# Swapping side chains on a nanobody against a DUF6036 protein

The target was a bacterial DUF6036 domain-containing protein.

Target sequence: MLTVEKIKELFEALNEKLKLRGDIGEIGIIGGAVMCLVYQSRKATRDVNAIFKPTHVIRQCAAELAASYHLPTDWLNDAAKGYLQNTFKRQDVMNLSHLRIWAPEAEYMLAMKCLSARWDTHDREDVIFLIQFLKIDSAERVFKLIESYYPKKQIPPKTQFFIEEVFDPKEKKP

Starting nanobody, numbered sequentially: DVQLQASGGGSVQAGGSLRLSCVASQNIDSMDALGWYRQVPGSQRERVALILSGIPMIAGSVEGRFTISRDNAKNSIYLQMNNLKPEDSAVYYCRARRSGSYWGQGTQVTVSS

Backbone model:
Amino acid sequence: MLTVEKIKELFEALNEKLKLRGDIGEIGIIGGAVMCLVYQSRKATRDVNAIFKPTHVIRQCAAELAASYHLPTDWLNDAAKGYLQNTFKRQDVMNLSHLRIWAPEAEYMLAMKCLSARWDTHDREDVIFLIQFLKIDSAERVFKLIESYYPKKQIPPKTQFFIEEVFDPKEKKP
Amino acid sequence: DVQLQASGGGSVQAGGSLRLSCVASQNIDSMDALGWYRQVPGSQRERVALILSGIPMIAGSVEGRFTISRDNAKNSIYLQMNNLKPEDSAVYYCRARRSGSYWGQGTQVTVSS
Repeated sequence: MLTVEKIKELFEALNEKLKLRGDIGEIGIIGGAVMCLVYQSRKATRDVNAIFKPTHVIRQCAAELAASYHLPTDWLNDAAKGYLQNTFKRQDVMNLSHLRIWAPEAEYMLAMKCLSARWDTHDREDVIFLIQFLKIDSAERVFKLIESYYPKKQIPPKTQFFIEEVFDPKEKKP
Repeated sequence: DVQLQASGGGSVQAGGSLRLSCVASQNIDSMDALGWYRQVPGSQRERVALILSGIPMIAGSVEGRFTISRDNAKNSIYLQMNNLKPEDSAVYYCRARRSGSYWGQGTQVTVSS
């Protein structure tokens, strides 16, 4: 598990590798690393899922860090980049001399988490946190938010029931 | 078709504790939501605690005083109520949800000042 402190350390080390090469890098983090670094709703994550450029340079630097820090080779990966299909606002996370780290806005994170193929306990916890953080007051607002980012995707019934239950649908008889 | 049997209610003085139990007639592992609600006559039923897909949530009005838990081996849902106040007096109902909702018969909690 990568702690917030370890992730920041790895990004600083990555910045130094880029500096020595004379390269500038950009990393857009997604998934659990956003919850750790931006919202501090989680203290650790398994990996850093991201999009990054220059792709092959950052991949090579990440592999070197994996070796020296004794980490899995996929500690930094772009496995979910296919889910990043729509426009969304970015927020700055870390602004280093040769490396810039950004994350999507909270609204997009919520939509992406709701459509997670895994739909695991962390995804469900993150969804609850983001609903509260964004002060969303109905399941319908969550569904419209998802549709605005992913108009062609169907919300799985299990996800739909979960979101409805968060807002305690009103039932008038015991 | 799930039957829920609630128990553990009673009378207690303010500041006291009670533990409510709810036994299900079927395996609760498959339930999407497990919860406790309370109702005072003439008022709408209010949710006080929920386990939603394994994640516990407590209503703000009882946060820090109530805890929800489950025991899958016993098909049971529990509500631990500490530091009870007169405004906690109500009939408490357990709920389990799969595709539809199943409700317990209720158990009365009375907190005297």

Every structure and verdict here reflects a computer model's view of the interface, not a lab measurement.

## Round 1: L52T/R97T

Threonine replaced binder L52, which rested against target F162, E165 and V166, and binder R97, which formed a salt bridge with that same glutamate.

The variant was predicted to be far less able to bind, and no reliable complex emerged. Giving up a hydrophobic contact and a charge pair together may have cost too much. The starting design remained the reference.

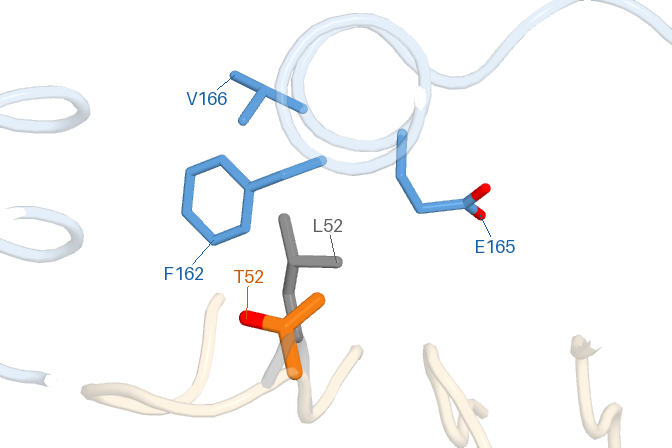
L52T overlaid on the reference pose, with the old side chain gray, the new one orange, and target F162, E165 and V166 blue. The close-ups each come from a single predicted structure, whose polar contacts are dashed; the text counts only contacts that most of the models share.

## Round 2: A33K/L50H/I55E/R97Y

Binder A33 and R97 contacted target E165, which L50 only grazed. Binder I55 lay against target R124, E125 and I128.

The computed guess was that these swaps weakened binding greatly, and they were dropped. The binder had no dependable placement, possibly because glutamate at 55 put a negative charge beside the target's acidic E125 and nonpolar I128.

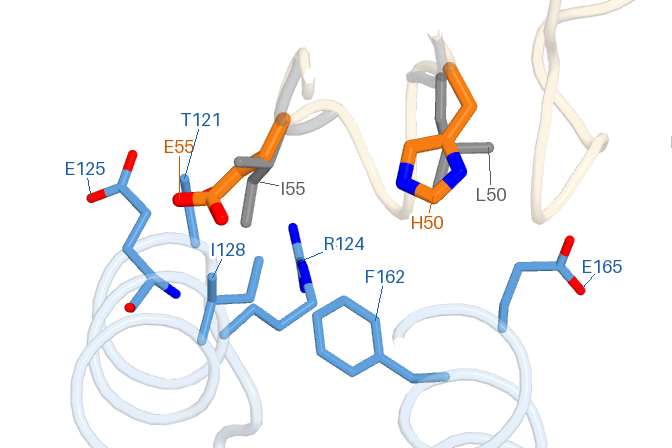
I55E/L50H overlaid on the reference pose near target R124, E125, I128 and E165.

## Round 3: A33L/S53M/I55V/R97K

Binder S53 touched target R124 and F162, and its backbone hydrogen-bonded to that arginine. Binder A33 and R97 met target E165, while I55 lay along target R124, E125 and I128.

The predicted verdict: stabilizing for binding, making this the new reference. M53 kept the serine's contacts and reached target K158 and F161. L33, K97 and the unchanged L52 also met that phenylalanine. V55 kept the isoleucine's partners, and binder M57 picked up target V166. Position 97 lost its salt bridge, and binder Y37 its hydrogen bond to target D168. Covering the aromatic ring of F161 plausibly outweighed those losses, though no single swap could take the credit.

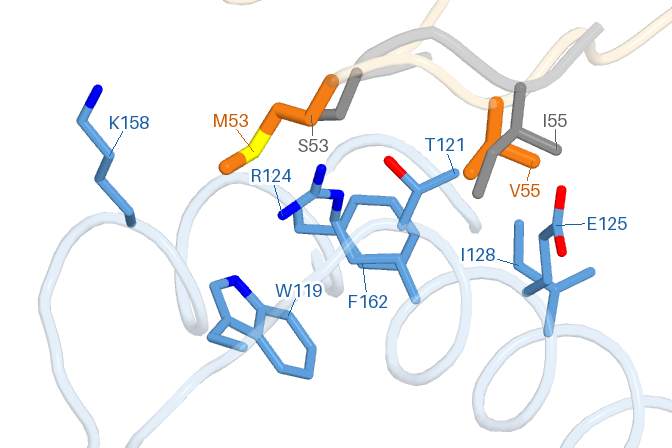
I55V/S53M with target R124, E125, I128, K158 and F162.

## Round 4: L52A/V55A/R95Y/K97T

Binder L52 touched target F161, F162 and E165, and V55 touched target R124, E125 and I128. Binder R95 paired with target E165, while K97 leaned on target F161.

This set was expected to leave the binder much less able to bind, so the reference stood. No convincing pose appeared. The alanines probably removed nonpolar packing, and tyrosine could not supply the charge of R95.

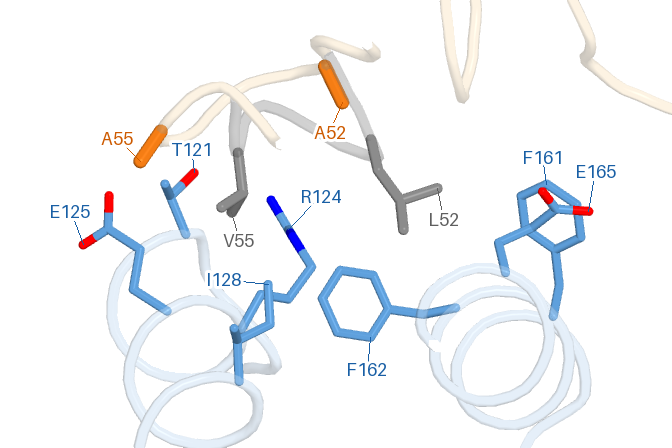
L52A/V55A overlaid on the reference pose near target I128, F161, F162 and E165.

## Round 5: G54N/S99F

Binder G54, in CDR2, only brushed target T121. Binder S99, in CDR3, had no lasting contact.

The prediction was that the pair strengthened binding, and both swaps joined the reference. N54 lightly touched target T121 and R124, and F99 found no consistent partner, so the contacts did not explain the gain.

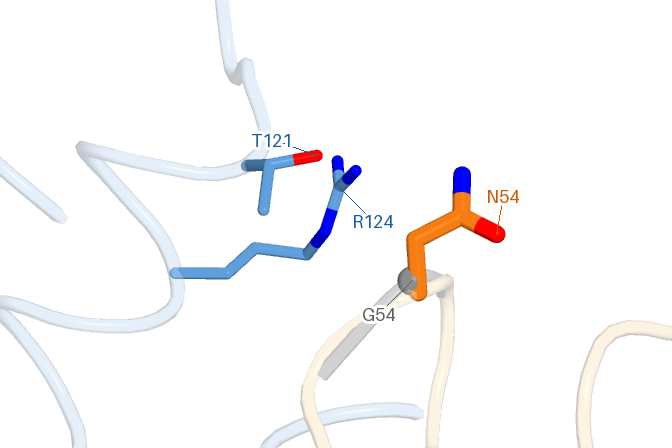
G54N with target T121 and R124.

## Round 6: L52D/M53F/N54Q/V55Y

Four consecutive binder residues changed. L52 met target F161, F162 and E165, and M53 met target R124, K158 and F162. N54 skimmed the surface, while V55 sat against target R124, E125 and I128.

The modelled verdict: strongly destabilizing, with no trustworthy complex and no swaps kept. Aspartate probably suited the target's phenylalanines poorly, and two new rings may have crowded the loop.

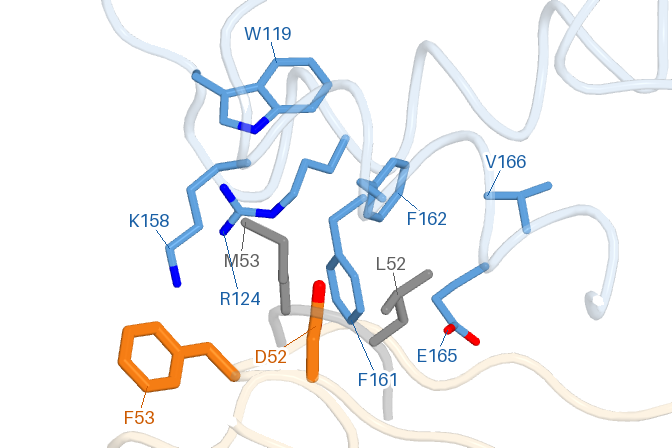
M53F/L52D overlaid on the reference pose near target R124, F161, F162 and E165.

## Round 7: D32Y/L33N/L52V/V55I

Binder D32 formed a salt bridge with target K158 and touched target F161. L33 and L52 shared target F161 and E165, with L52 also reaching F162. Binder V55 adjoined target R124, E125 and I128.

The variant was computed to be far less able to bind and was discarded. It could not be placed reliably. Isoleucine at 55 had been accommodated in the starting design, so the lost charge and the two lost leucines seemed likelier causes.

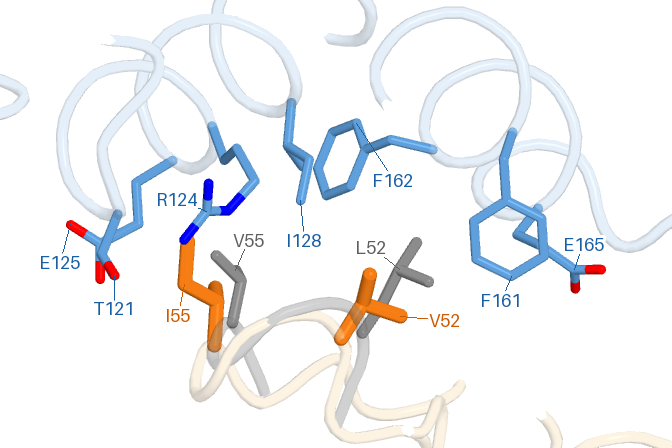
V55I/L52V overlaid on the reference pose near target E125, I128, F161 and F162.

## Round 8: M31F/M57L/R98L/S101E

Of these binder residues, only M57 steadily touched the target, at I128 and V166.

The model's guess was that the set strengthened binding, and it became the reference. L57 kept both partners, while F31, L98 and E101 made no persistent contacts. Leucine, less flexible than methionine, may have fitted that aliphatic patch at a lower entropic cost, but indirect effects from the other swaps were also possible.

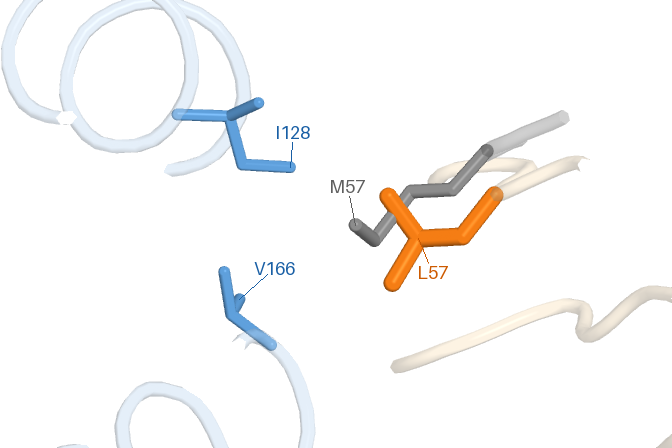
M57L with target I128 and V166.

## Round 9: D32E/L50I/L52M/R95K

Binder D32 and R95 formed salt bridges with target K158 and E165, respectively. L52 pressed against target F162 and E165, and L50 grazed the latter.

The predicted verdict: heavily destabilizing, so the reference held. Although every swap preserved charge or hydrophobicity, no clear binding pose survived. This suggested that side-chain length and shape mattered as well as chemical class.

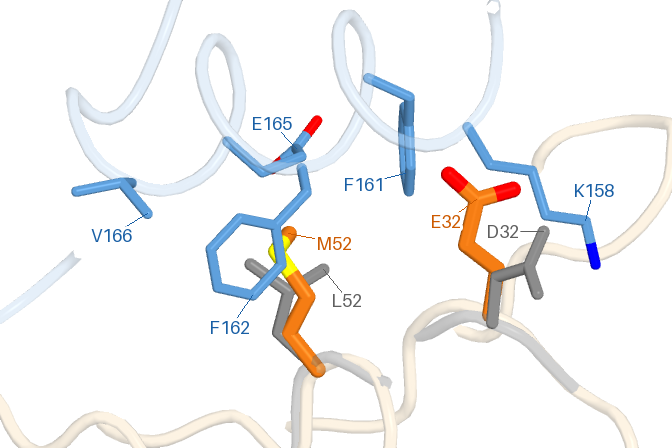
L52M/D32E overlaid on the reference pose near target K158, F162 and E165.

## Round 10: L33R/M53R/R95V/K97M

Binder L33, M53 and K97 surrounded target F161, with M53 also meeting target R124, K158 and F162. Binder L33 and R95 contacted target E165.

These swaps were predicted to leave the binder much less able to bind, and none was retained. The complex was unresolved, but arginine at 53 may have been repelled by the target's R124 and K158, and valine at 95 could form no salt bridge.

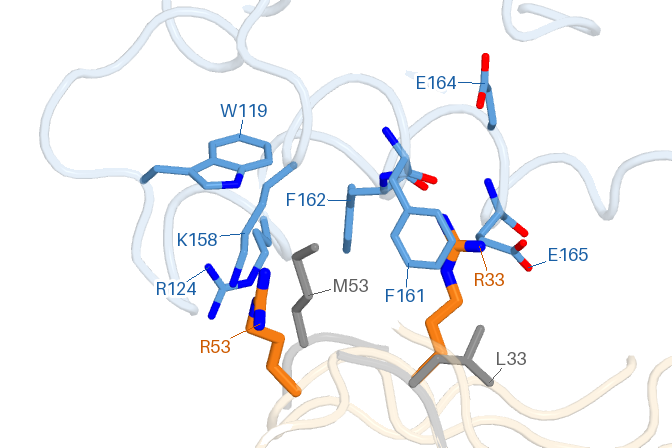
M53R/L33R overlaid on the reference pose near target R124, K158, F161 and E165.

## Round 11: D32Y/L33Y/N54P/V55D

Binder D32 paired with target K158, and L33 covered target F161 and E165. N54 brushed target T121 and R124, while V55 rested on target E125 and I128.

The computed guess was sharply weaker binding, without a settled pose, and the reference stayed. Plausible causes included the lost charge pair, a loop constrained by proline, and an aspartate facing target E125.

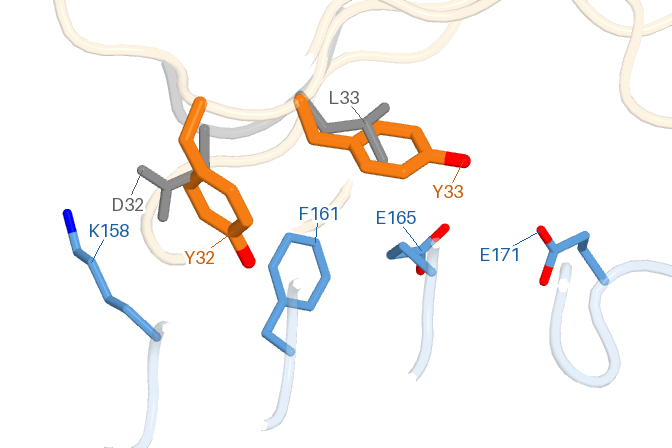
L33Y/D32Y overlaid on the reference pose near target K158, F161 and E165.

## Round 12: D32V/L50F/L52F/L57K

Binder D32 paired with target K158, L50 skimmed target E165, L52 met target F162 and E165, and L57 covered target I128 and V166.

The modelled verdict: severely destabilizing, and the set was dropped. No credible arrangement emerged. Lysine probably matched the aliphatic patch badly, valine lacked the aspartate's charge, and the phenylalanines may have been too bulky.

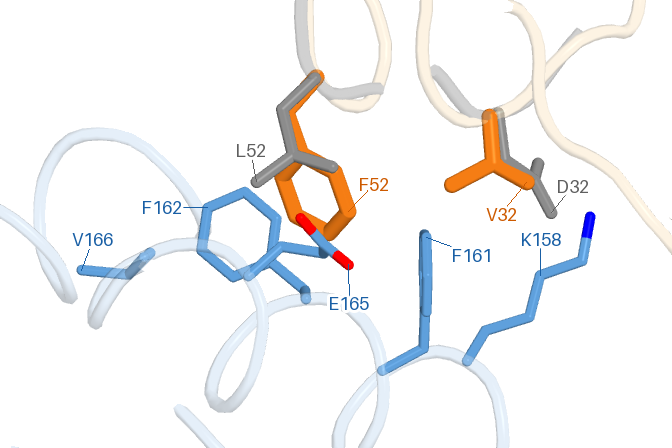
L52F/D32V overlaid on the reference pose near target K158, F162 and E165.

## Round 13: L52R/M53H/N54G/V55A

Binder L52 and M53 converged on target F162. Beside them, N54 made only glancing contact and V55 touched target E125 and I128.

The variant was expected to be far less able to bind and went no further. Its position on the target was uncertain, perhaps because CDR2 had surrendered much of its hydrophobic surface.

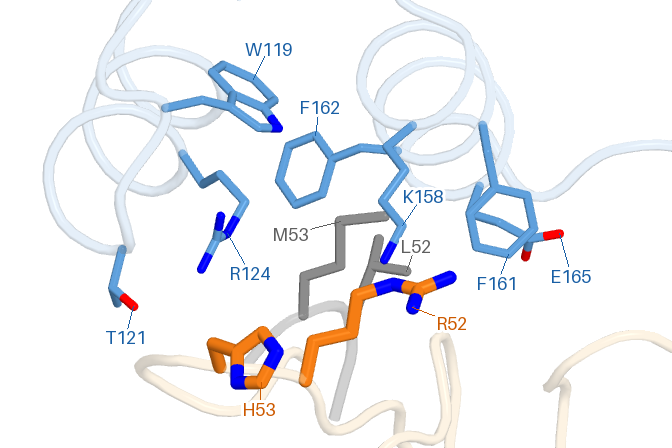
M53H/L52R overlaid on the reference pose near target R124, K158, F161 and F162.

## Round 14: M53E/N54G/L98N/F99S

Binder M53 lay among target R124, K158, F161 and F162, and N54 grazed target T121 and R124. Binder L98 and F99 had no regular partners.

The prediction was that these swaps weakened binding greatly, leaving the reference unchanged. E53 gained a hydrogen bond to target W119 and kept most of the methionine's contacts, but lost target F161. G54, N98 and S99 made no steady contact, and binder R47 stopped resting on target D168. A new hydrogen bond apparently could not offset the lost packing, although undoing both round 5 swaps may also have hurt.

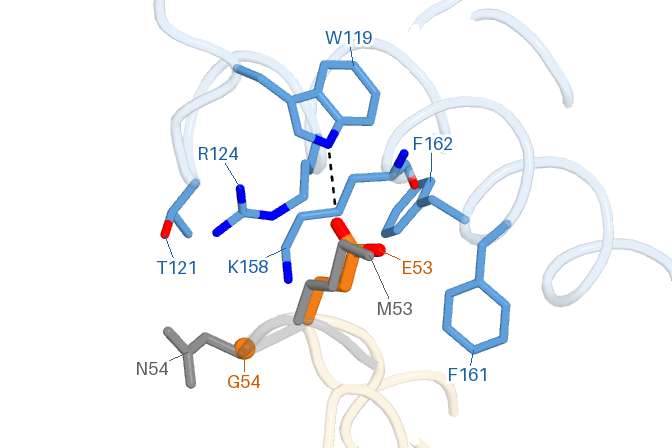
M53E/N54G with target W119, R124, K158, F161 and F162.

## Round 15: D32W/L52W/V55I/K97R

Binder D32 paired with target K158, and L52 touched target F162 and E165. V55 met target E125 and I128, and K97 met target F161.

The computed verdict: strongly destabilizing, with no reliable pose, so nothing was kept. Since I55 and R97 restored starting residues, suspicion fell mainly on the tryptophans, which added bulk and removed the charge at 32.

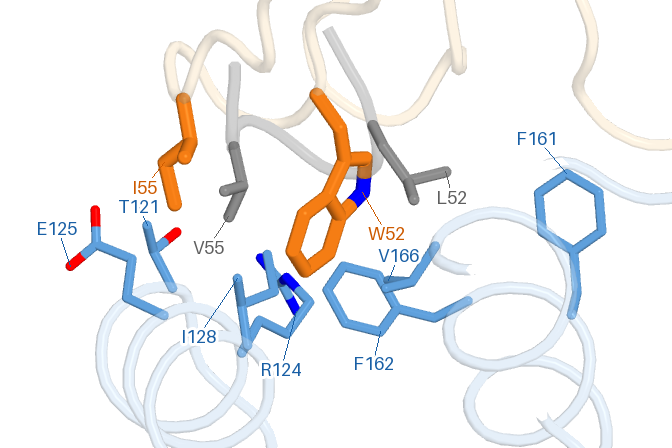
L52W/V55I overlaid on the reference pose near target I128, F161, F162 and V166.

## The resulting design

The best design came from round 8 and also carried the swaps of rounds 3 and 5. It was predicted to bind far better than the start, with a confidently modelled interface.

Final sequence: DVQLQASGGGSVQAGGSLRLSCVASQNIDSFDLLGWYRQVPGSQRERVALILMNVPLIAGSVEGRFTISRDNAKNSIYLQMNNLKPEDSAVYYCRAKLFGEYWGQGTQVTVSS

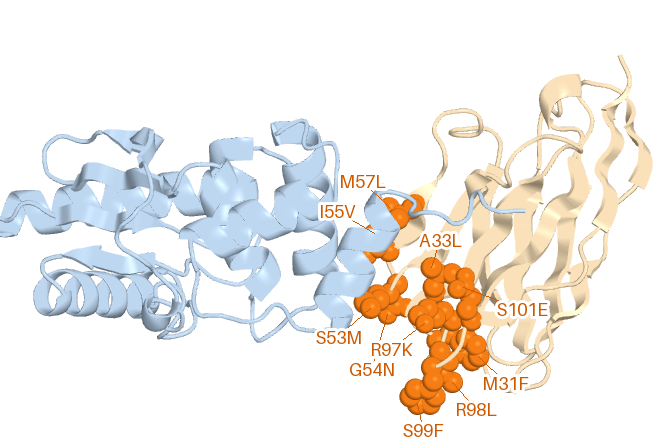
The final complex, with the target pale blue, the binder pale orange and side chains that differ from the start as orange spheres.

## What this target wants

The predictions favored moderately sized hydrophobic side chains against the target's helices: binder L33, L52 and M53 over target F161 and F162, and binder V55 and L57 around target I128 and V166. Binder K97 added to the cover on F161.

Polar contacts framed that patch. The favored design paired acidic D32 with target K158 and basic R95 with target E165. Its framework R47 hydrogen-bonded to the backbone of target E165 and V166, and the backbone of its M53 bonded to target R124.

The predictions disfavored sets that altered D32 or R95, put charges at 33, 53, 55 or 57, or brought aromatic rings into CDR2. Every set that replaced L52 also fared far worse, even with valine or methionine. Because swaps always came in groups, these preferences remained inferences about each position.